Side-chain swaps in a minibinder designed against a 4Fe-4S ferredoxin-type protein

The target was a 4Fe-4S ferredoxin-type domain-containing protein from Alphaproteobacteria, possibly represented here by a single domain. Its site combined aromatic and proline-rich patches, exposed loop backbone and scattered charges. All structures and binding outcomes below were computed, and none was measured.

Target sequence: MSADEMLNRVAAGLGPFGLVPRGCFVFDQQTQAPTMIGHVASKSVIMVGHFGSAIWPHFVEWRRTHSNVTDPLDTWSKEVLFNVASQVGAIAVFPSDQPYQPFQQWAKRAEGLTASPLGLLIHPQYGLWHAFRGALLFDYEIEMPQPSSLTHPCDICLEKPCLSACPVNAFSENSFEVGRCRDYLSSQGFECMDNGCKARLACPVGQEHAYLQDQQRFHMSAFA

Starting binder, 81 residues: MKRKLEDLTIEEIIYAQNRLFKGSSSGELSEEEKEIVDLVASNYHKILDGLDADEINELMNFSKPETLKEVKKIFKKLIKE

Initially, the binder's first helix lay against target P95 to Q104, the following loop reached target D74 and R133, and the second helix met target F176 and R182. Each mutant was built from and compared with the incumbent, the best design up to that point.

N18Y+Y44L appeared in the predictions to compromise binding severely and was dropped. Binder N18 had hydrogen-bonded to the backbone of target P95, Q101 and F103, and binder Y44 to that of target S116 and P117. The mutant could not be placed reliably. A bulky tyrosine probably could not reproduce the amide's bonds, and leucine has no hydroxyl, but the two effects were not separated.

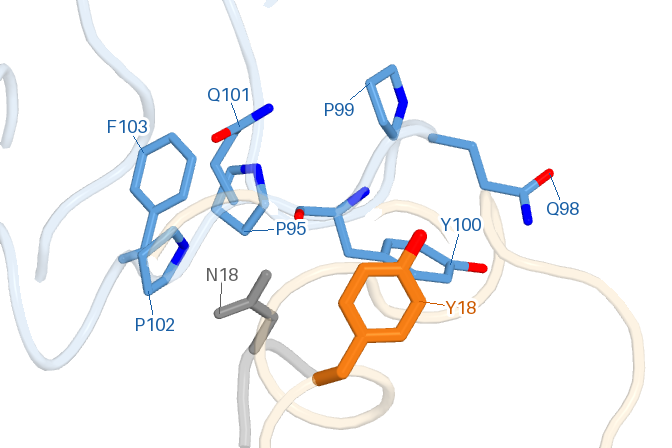
N18Y laid onto the earlier pose near target P95, Q101 and F103, with the old side chain gray, the new one orange and the target blue. The close-ups each come from a single predicted structure, whose polar contacts are dashed; a bond that most other predictions lack is treated as absent in the text.

A53L rendered the binder neither more nor less potent in the model and was not kept. Binder A53 had lacked a stable contact, whereas leucine packed against target F25, Q32 and W106. Backbone bonds from binder N18 to target F103 and binder H45 to target N174 disappeared, possibly offsetting the new packing.

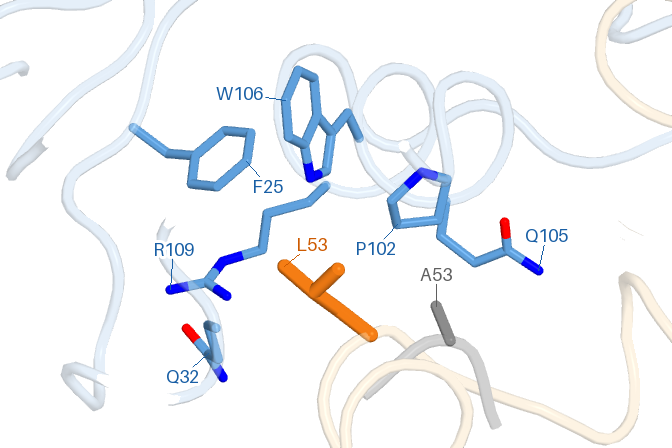
A53L near target F25, Q32 and W106, with the old binder laid onto the new pose.

The S26D+A53W mutant's predicted engagement with the target faded, and the starting design remained the incumbent. Binder S26 had bonded through its backbone to target D71. Aspartate found new backbone bonds but sat close to the like charges of target D71 and D74, while the tryptophan lay against target P102 and Q105 and the pose shifted. Either repulsion or bulk could have been responsible.

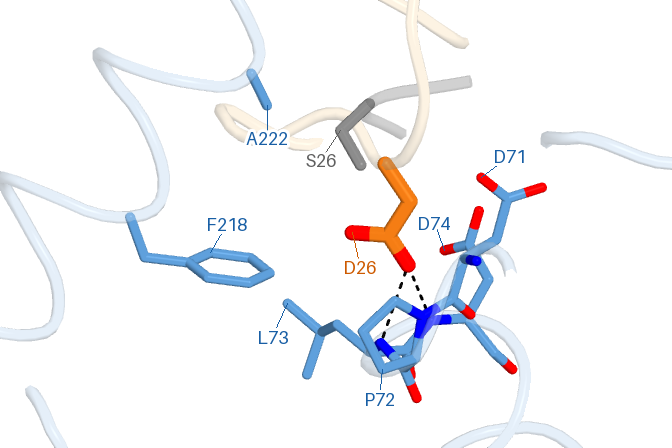
S26D beside target D71, L73 and D74.

K22N appeared to boost computed binding and became the incumbent. Binder K22 had formed a salt bridge with target D74 and a backbone bond to target R133. Asparagine gave up both and packed against target P95 and F103 in a shifted pose, with binder L20 newly reaching target F176. A short, neutral side chain may have suited this partly nonpolar spot better than a long, charged one.

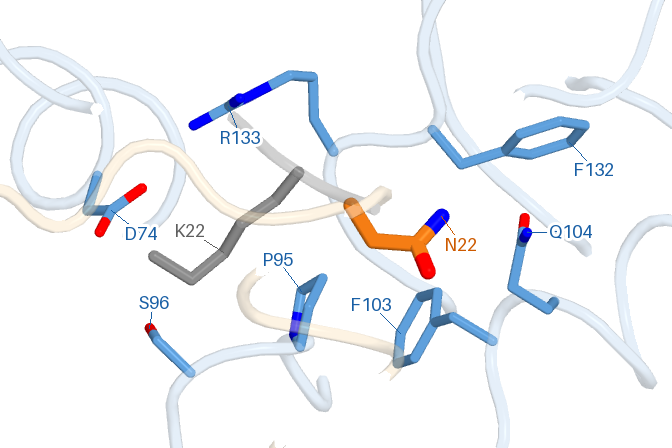
K22N among target D74, P95, F103 and R133.

N22D+S24D rendered the binder less potent in the model and was rejected. Binder residue 22 exchanged its packing on target P95 and F103 for a backbone bond with target F132. Binder residue 24 left target D74 and R133 for a salt bridge with target R200 and hydrogen bonds to target Y211 and H219. The cost of stripping water from two carboxylates may have outweighed these gains.

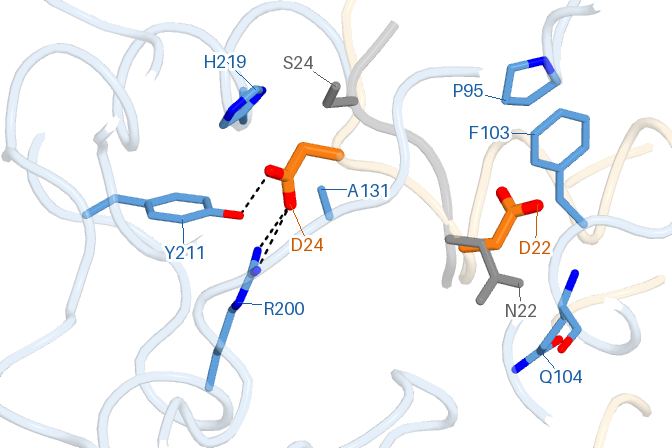
N22D+S24D near target F103, R200, Y211 and H219, with the old binder laid onto the new pose.

The L20F+N22D mutant's modelled engagement also weakened, and it was discarded. Phenylalanine kept the leucine's contact with target F176 and added target F223, but binder D22 only grazed target L120 and A131 to R133. Binder residues 24 to 26 lost bonds to target D71, D74 and R133. Sharing N22D with the previous mutant suggested that this position disfavored an acid, although that swap was never isolated.

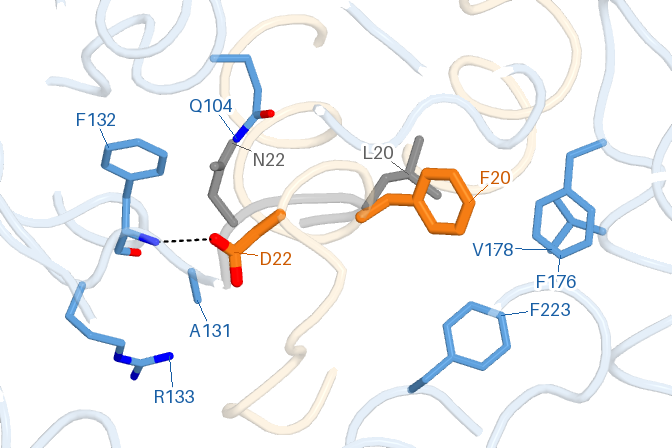
L20F+N22D near target F132, R133, F176 and F223.

F21Y+A41K appeared to compromise predicted binding and was not retained. The ring at binder position 21 stayed on target Q104 but traded G119 and L120 for L121 and F132. Lysine at binder position 41 bonded to the backbone of target L118, while the alanine's backbone pairing with target F176 was lost. Both swaps put polar groups into largely nonpolar surroundings, a plausible cost.

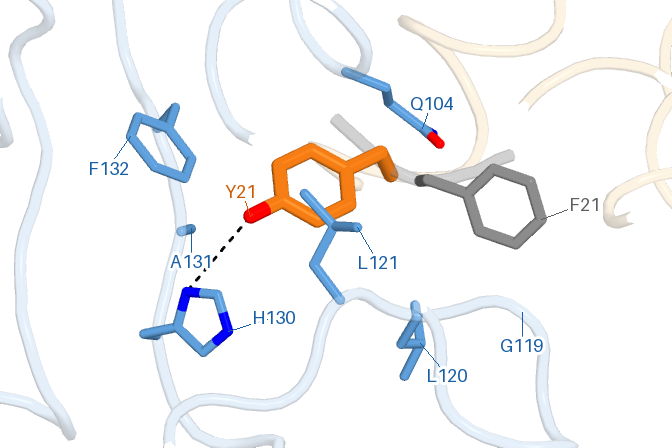
F21Y among target Q104, G119, L120, L121 and F132.

E11S+A53G left the binder's computed potency about the same, so the incumbent stood. Binder E11 had bonded to target Q98 and packed on Y100, and binder A53 had by now settled against target Q105 and W106. Both smaller replacements made only glancing contact, suggesting that neither original side chain was essential.

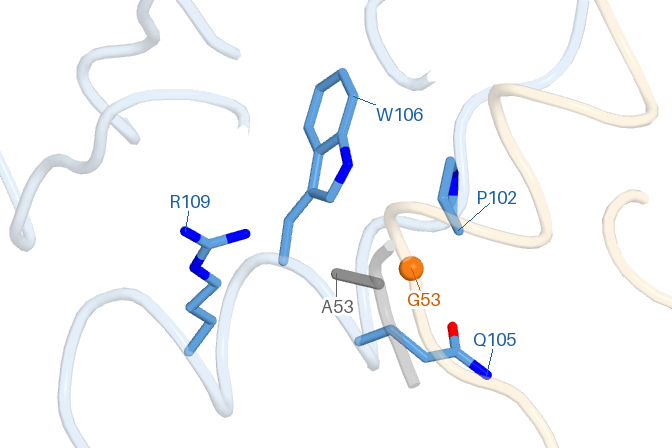
A53G near target P102, Q105 and W106.

The L48A+D52K mutant's expected engagement diminished, and it was set aside. Binder L48 had packed on target Q104 and bonded through its backbone to target K108, whereas binder D52 had merely brushed target Q105. Neither replacement held a contact, and the pose moved. Lost leucine packing was a reasonable explanation, although the charge reversal could have contributed.

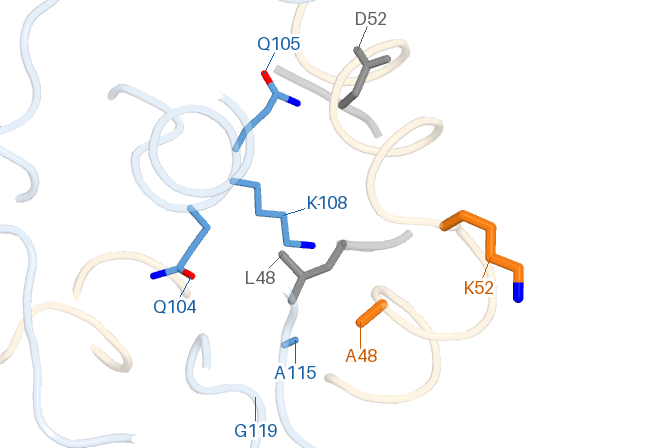
L48A+D52K near target Q104, Q105 and K108.

L51S appeared to impair binding in the predictions and was dropped. Binder L51 had scarcely reached target Q105, and serine had no persistent contact, so direct interactions explained little. Farther away, binder F21 lost target L120 and binder S24 lost target D74. The leucine may have supported the binder's own fold.

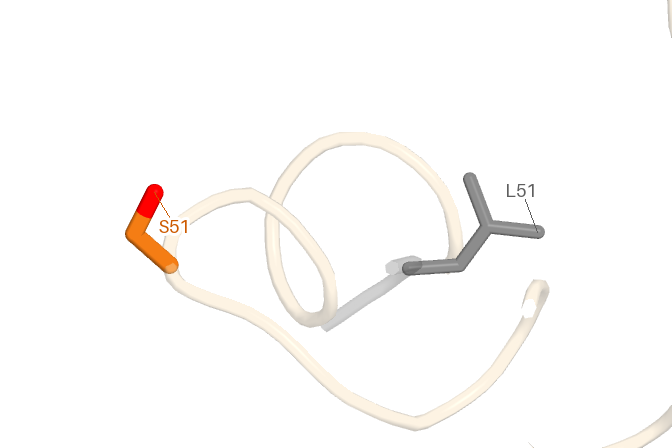
L51S, with the old binder laid onto the new pose and no target residue close enough to draw.

Y15H+Y44F rendered the binder neither stronger nor weaker in the model and was not adopted. Histidine preserved the packing of binder position 15 on target Y100 and added a hydrogen bond to it. Phenylalanine lost the bond from binder Y44 to the backbone of target P117 but stayed against target L118, G119 and S175. The hydroxyl therefore seemed dispensable when the ring remained.

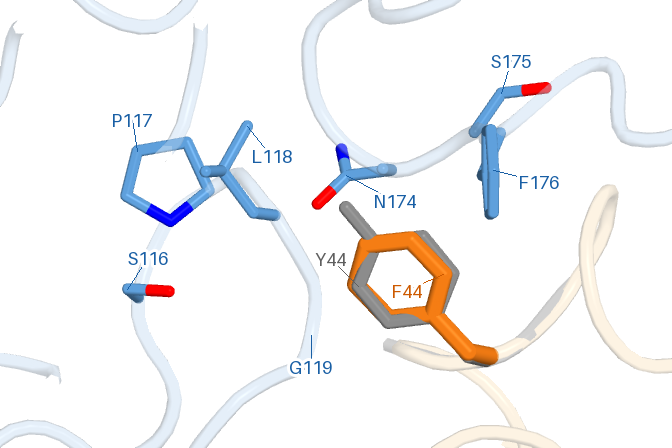
Y44F near target P117, L118, G119 and S175.

With Y15H alone, predicted engagement remained steady, and the incumbent was unchanged. Histidine again packed on target Y100 as the tyrosine had, this time without the hydrogen bond. Either flat ring apparently served here, which also implied that Y44F had been roughly neutral in the preceding pair.

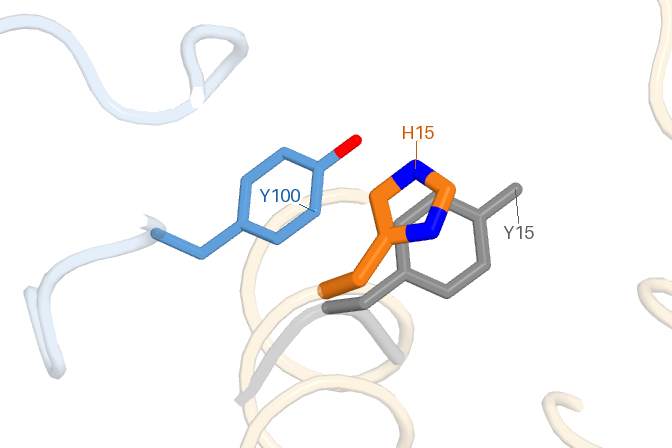
Y15H against target Y100.

H45N appeared neutral for computed binding and was not carried forward. Asparagine packed against target N174 just as binder H45 had. Elsewhere, binder Y44 gained a bond to the backbone of target S116, and binder D38 lost its salt bridge with target R182. The contact with target N174 seemed not to require a ring.

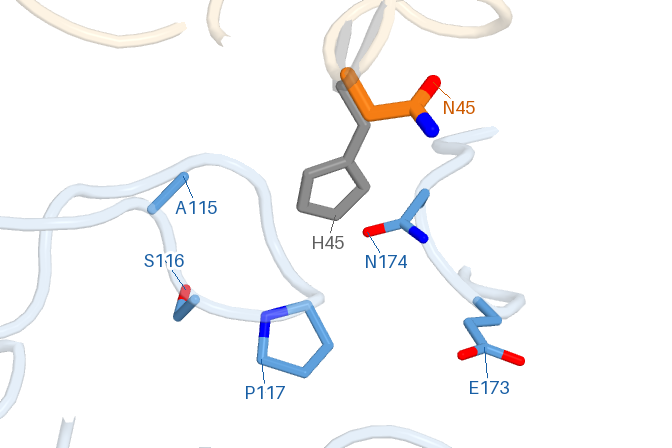
H45N near target P117 and N174.

I56A+E66L rendered the binder more potent in the model and became the incumbent. Alanine retained the isoleucine's packing on target P102 and Q105, and binder position 66 had no lasting target contact before or after. Binder N18 regained its backbone bond and packing with target F103, while binder E11 lost target Q98 and Y100. The smaller residue may have let the helices seat better, but an internal effect of E66L could not be excluded.

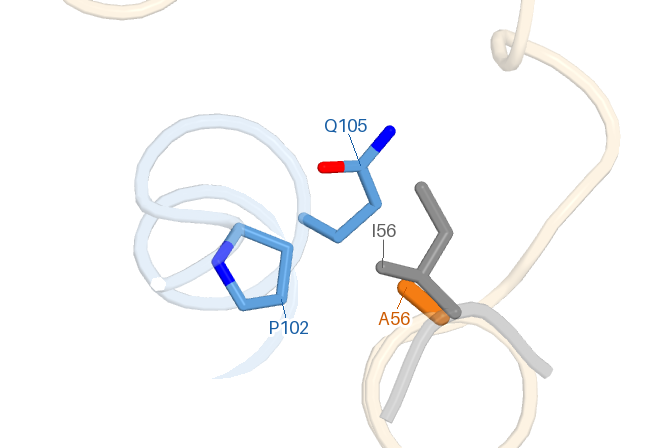
I56A against target P102 and Q105.

The Q17A+A56R mutant's predicted engagement declined, and it was rejected. Binder residue 17 touched the target only lightly as either glutamine or alanine. Arginine lost the alanine's packing on target P102 and Q105, and nearby binder A53 came away from target F25, Q105 and W106. A long, charged side chain probably fitted this surface poorly, though Q17A was not tested separately.

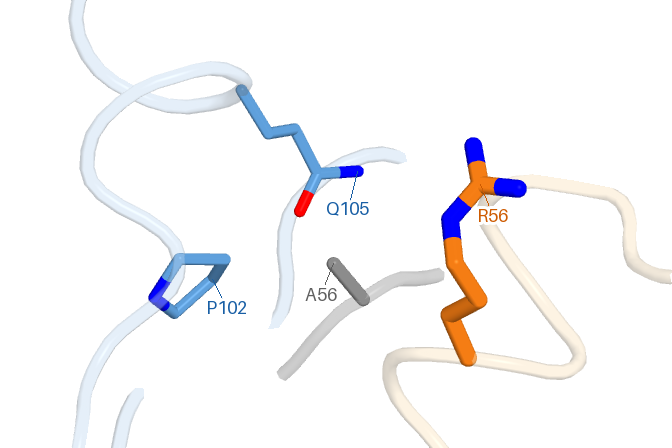
A56R near target P102 and Q105.

A41S+H45F appeared to leave modelled binding unchanged and was not kept. Serine preserved the backbone pairing of binder residue 41 with target F176 and added another bond to that backbone. Phenylalanine gave up the bond from binder H45 to target N174 but spread across target L118, G119 and S175. Binder N18 lost target F103, so gains and losses may have balanced.

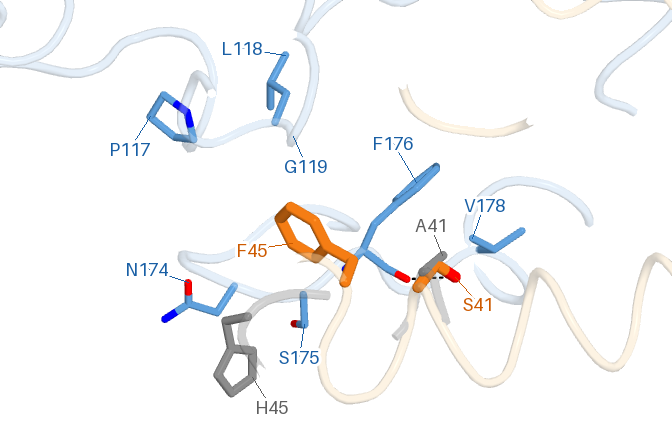
A41S+H45F near target L118, N174 and F176, with the old binder laid onto the new pose.

D54N made the binder neither more nor less potent in the predictions, and the incumbent stayed. Binder D54 had formed a salt bridge with target R109 while lying close to the like charge of target D28. Asparagine removed both interactions and hydrogen-bonded to target D28. Relief of repulsion plausibly compensated for the lost attraction.

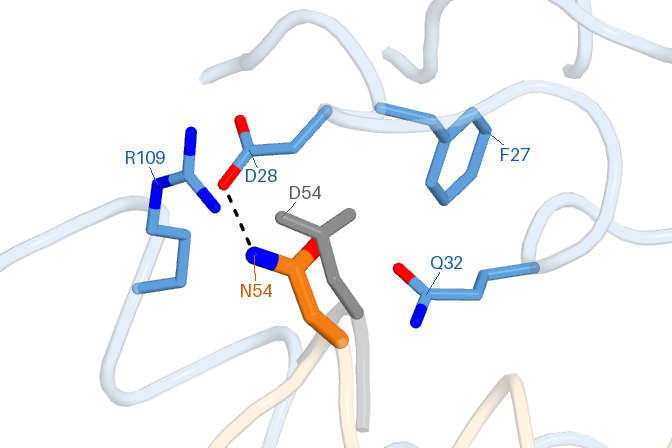
D54N near target D28 and R109.

The D54E+E58H mutant's computed engagement held steady, and it was not adopted. Glutamate kept the salt bridge from binder position 54 to target R109 and packed on target D28 and T31, without the aspartate's hydrogen bond or close like-charge contact. Histidine lost the packing of binder E58 on target Q32. This edge of the interface seemed tolerant.

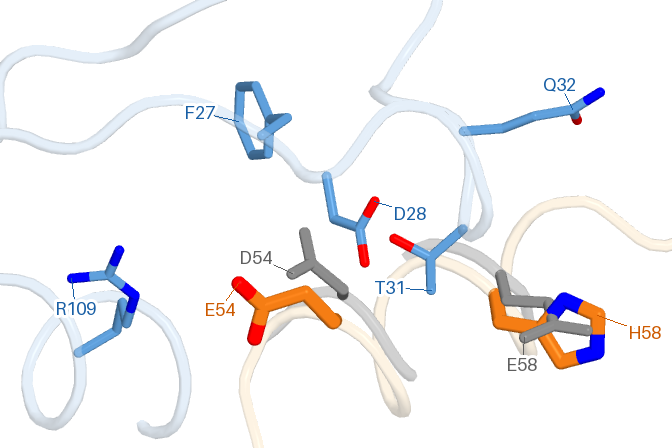
D54E+E58H near target D28, T31, Q32 and R109.

The best design overall was K22N+I56A+E66L, which had a confidently modelled interface and was predicted to bind better than the starting design.

Final binder: MKRKLEDLTIEEIIYAQNRLFNGSSSGELSEEEKEIVDLVASNYHKILDGLDADEANELMNFSKPLTLKEVKKIFKKLIKE

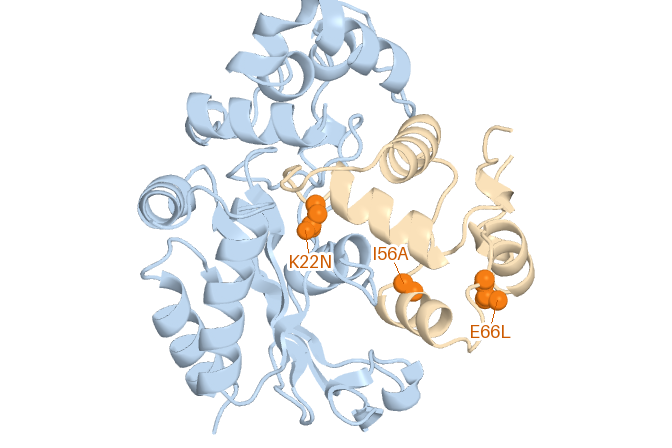
The final complex, with the target pale blue, the binder pale orange and the side chains that differ from the start as orange spheres.

Taken together, the predictions favored a binder that paired compact polar groups with the target's exposed backbone and covered its nonpolar patches. In the final model, binder N18 bonded to the backbone of target P95, Q101 and F103, and binder N22 packed on target F103 and bonded to F132. Binder I14 and Y15 covered target Y100, F21 lay on target Q104 and G119, and Y44 on target G119, N174 and S175. Binder A41 and S42 bonded to the backbone of target F176, and A53 and A56 met the surface around target P102, Q105 and W106.

The preferred side chains were neutral amides at binder positions 18 and 22, phenylalanine at 21, rings at 15 and 44, small residues at 41 and 56, and leucine at 48 and 51. Only the preferences at 22 and 51 came from single swaps that changed the outcome, so the others were less certain. Binder positions 11, 45, 53, 54 and 58 accepted alternatives without predicted gain. The predictions disfavored designs with acids at binder positions 22, 24 or 26, long basic residues at 41 or 56, and above all the pairing of tyrosine at 18 with leucine at 44.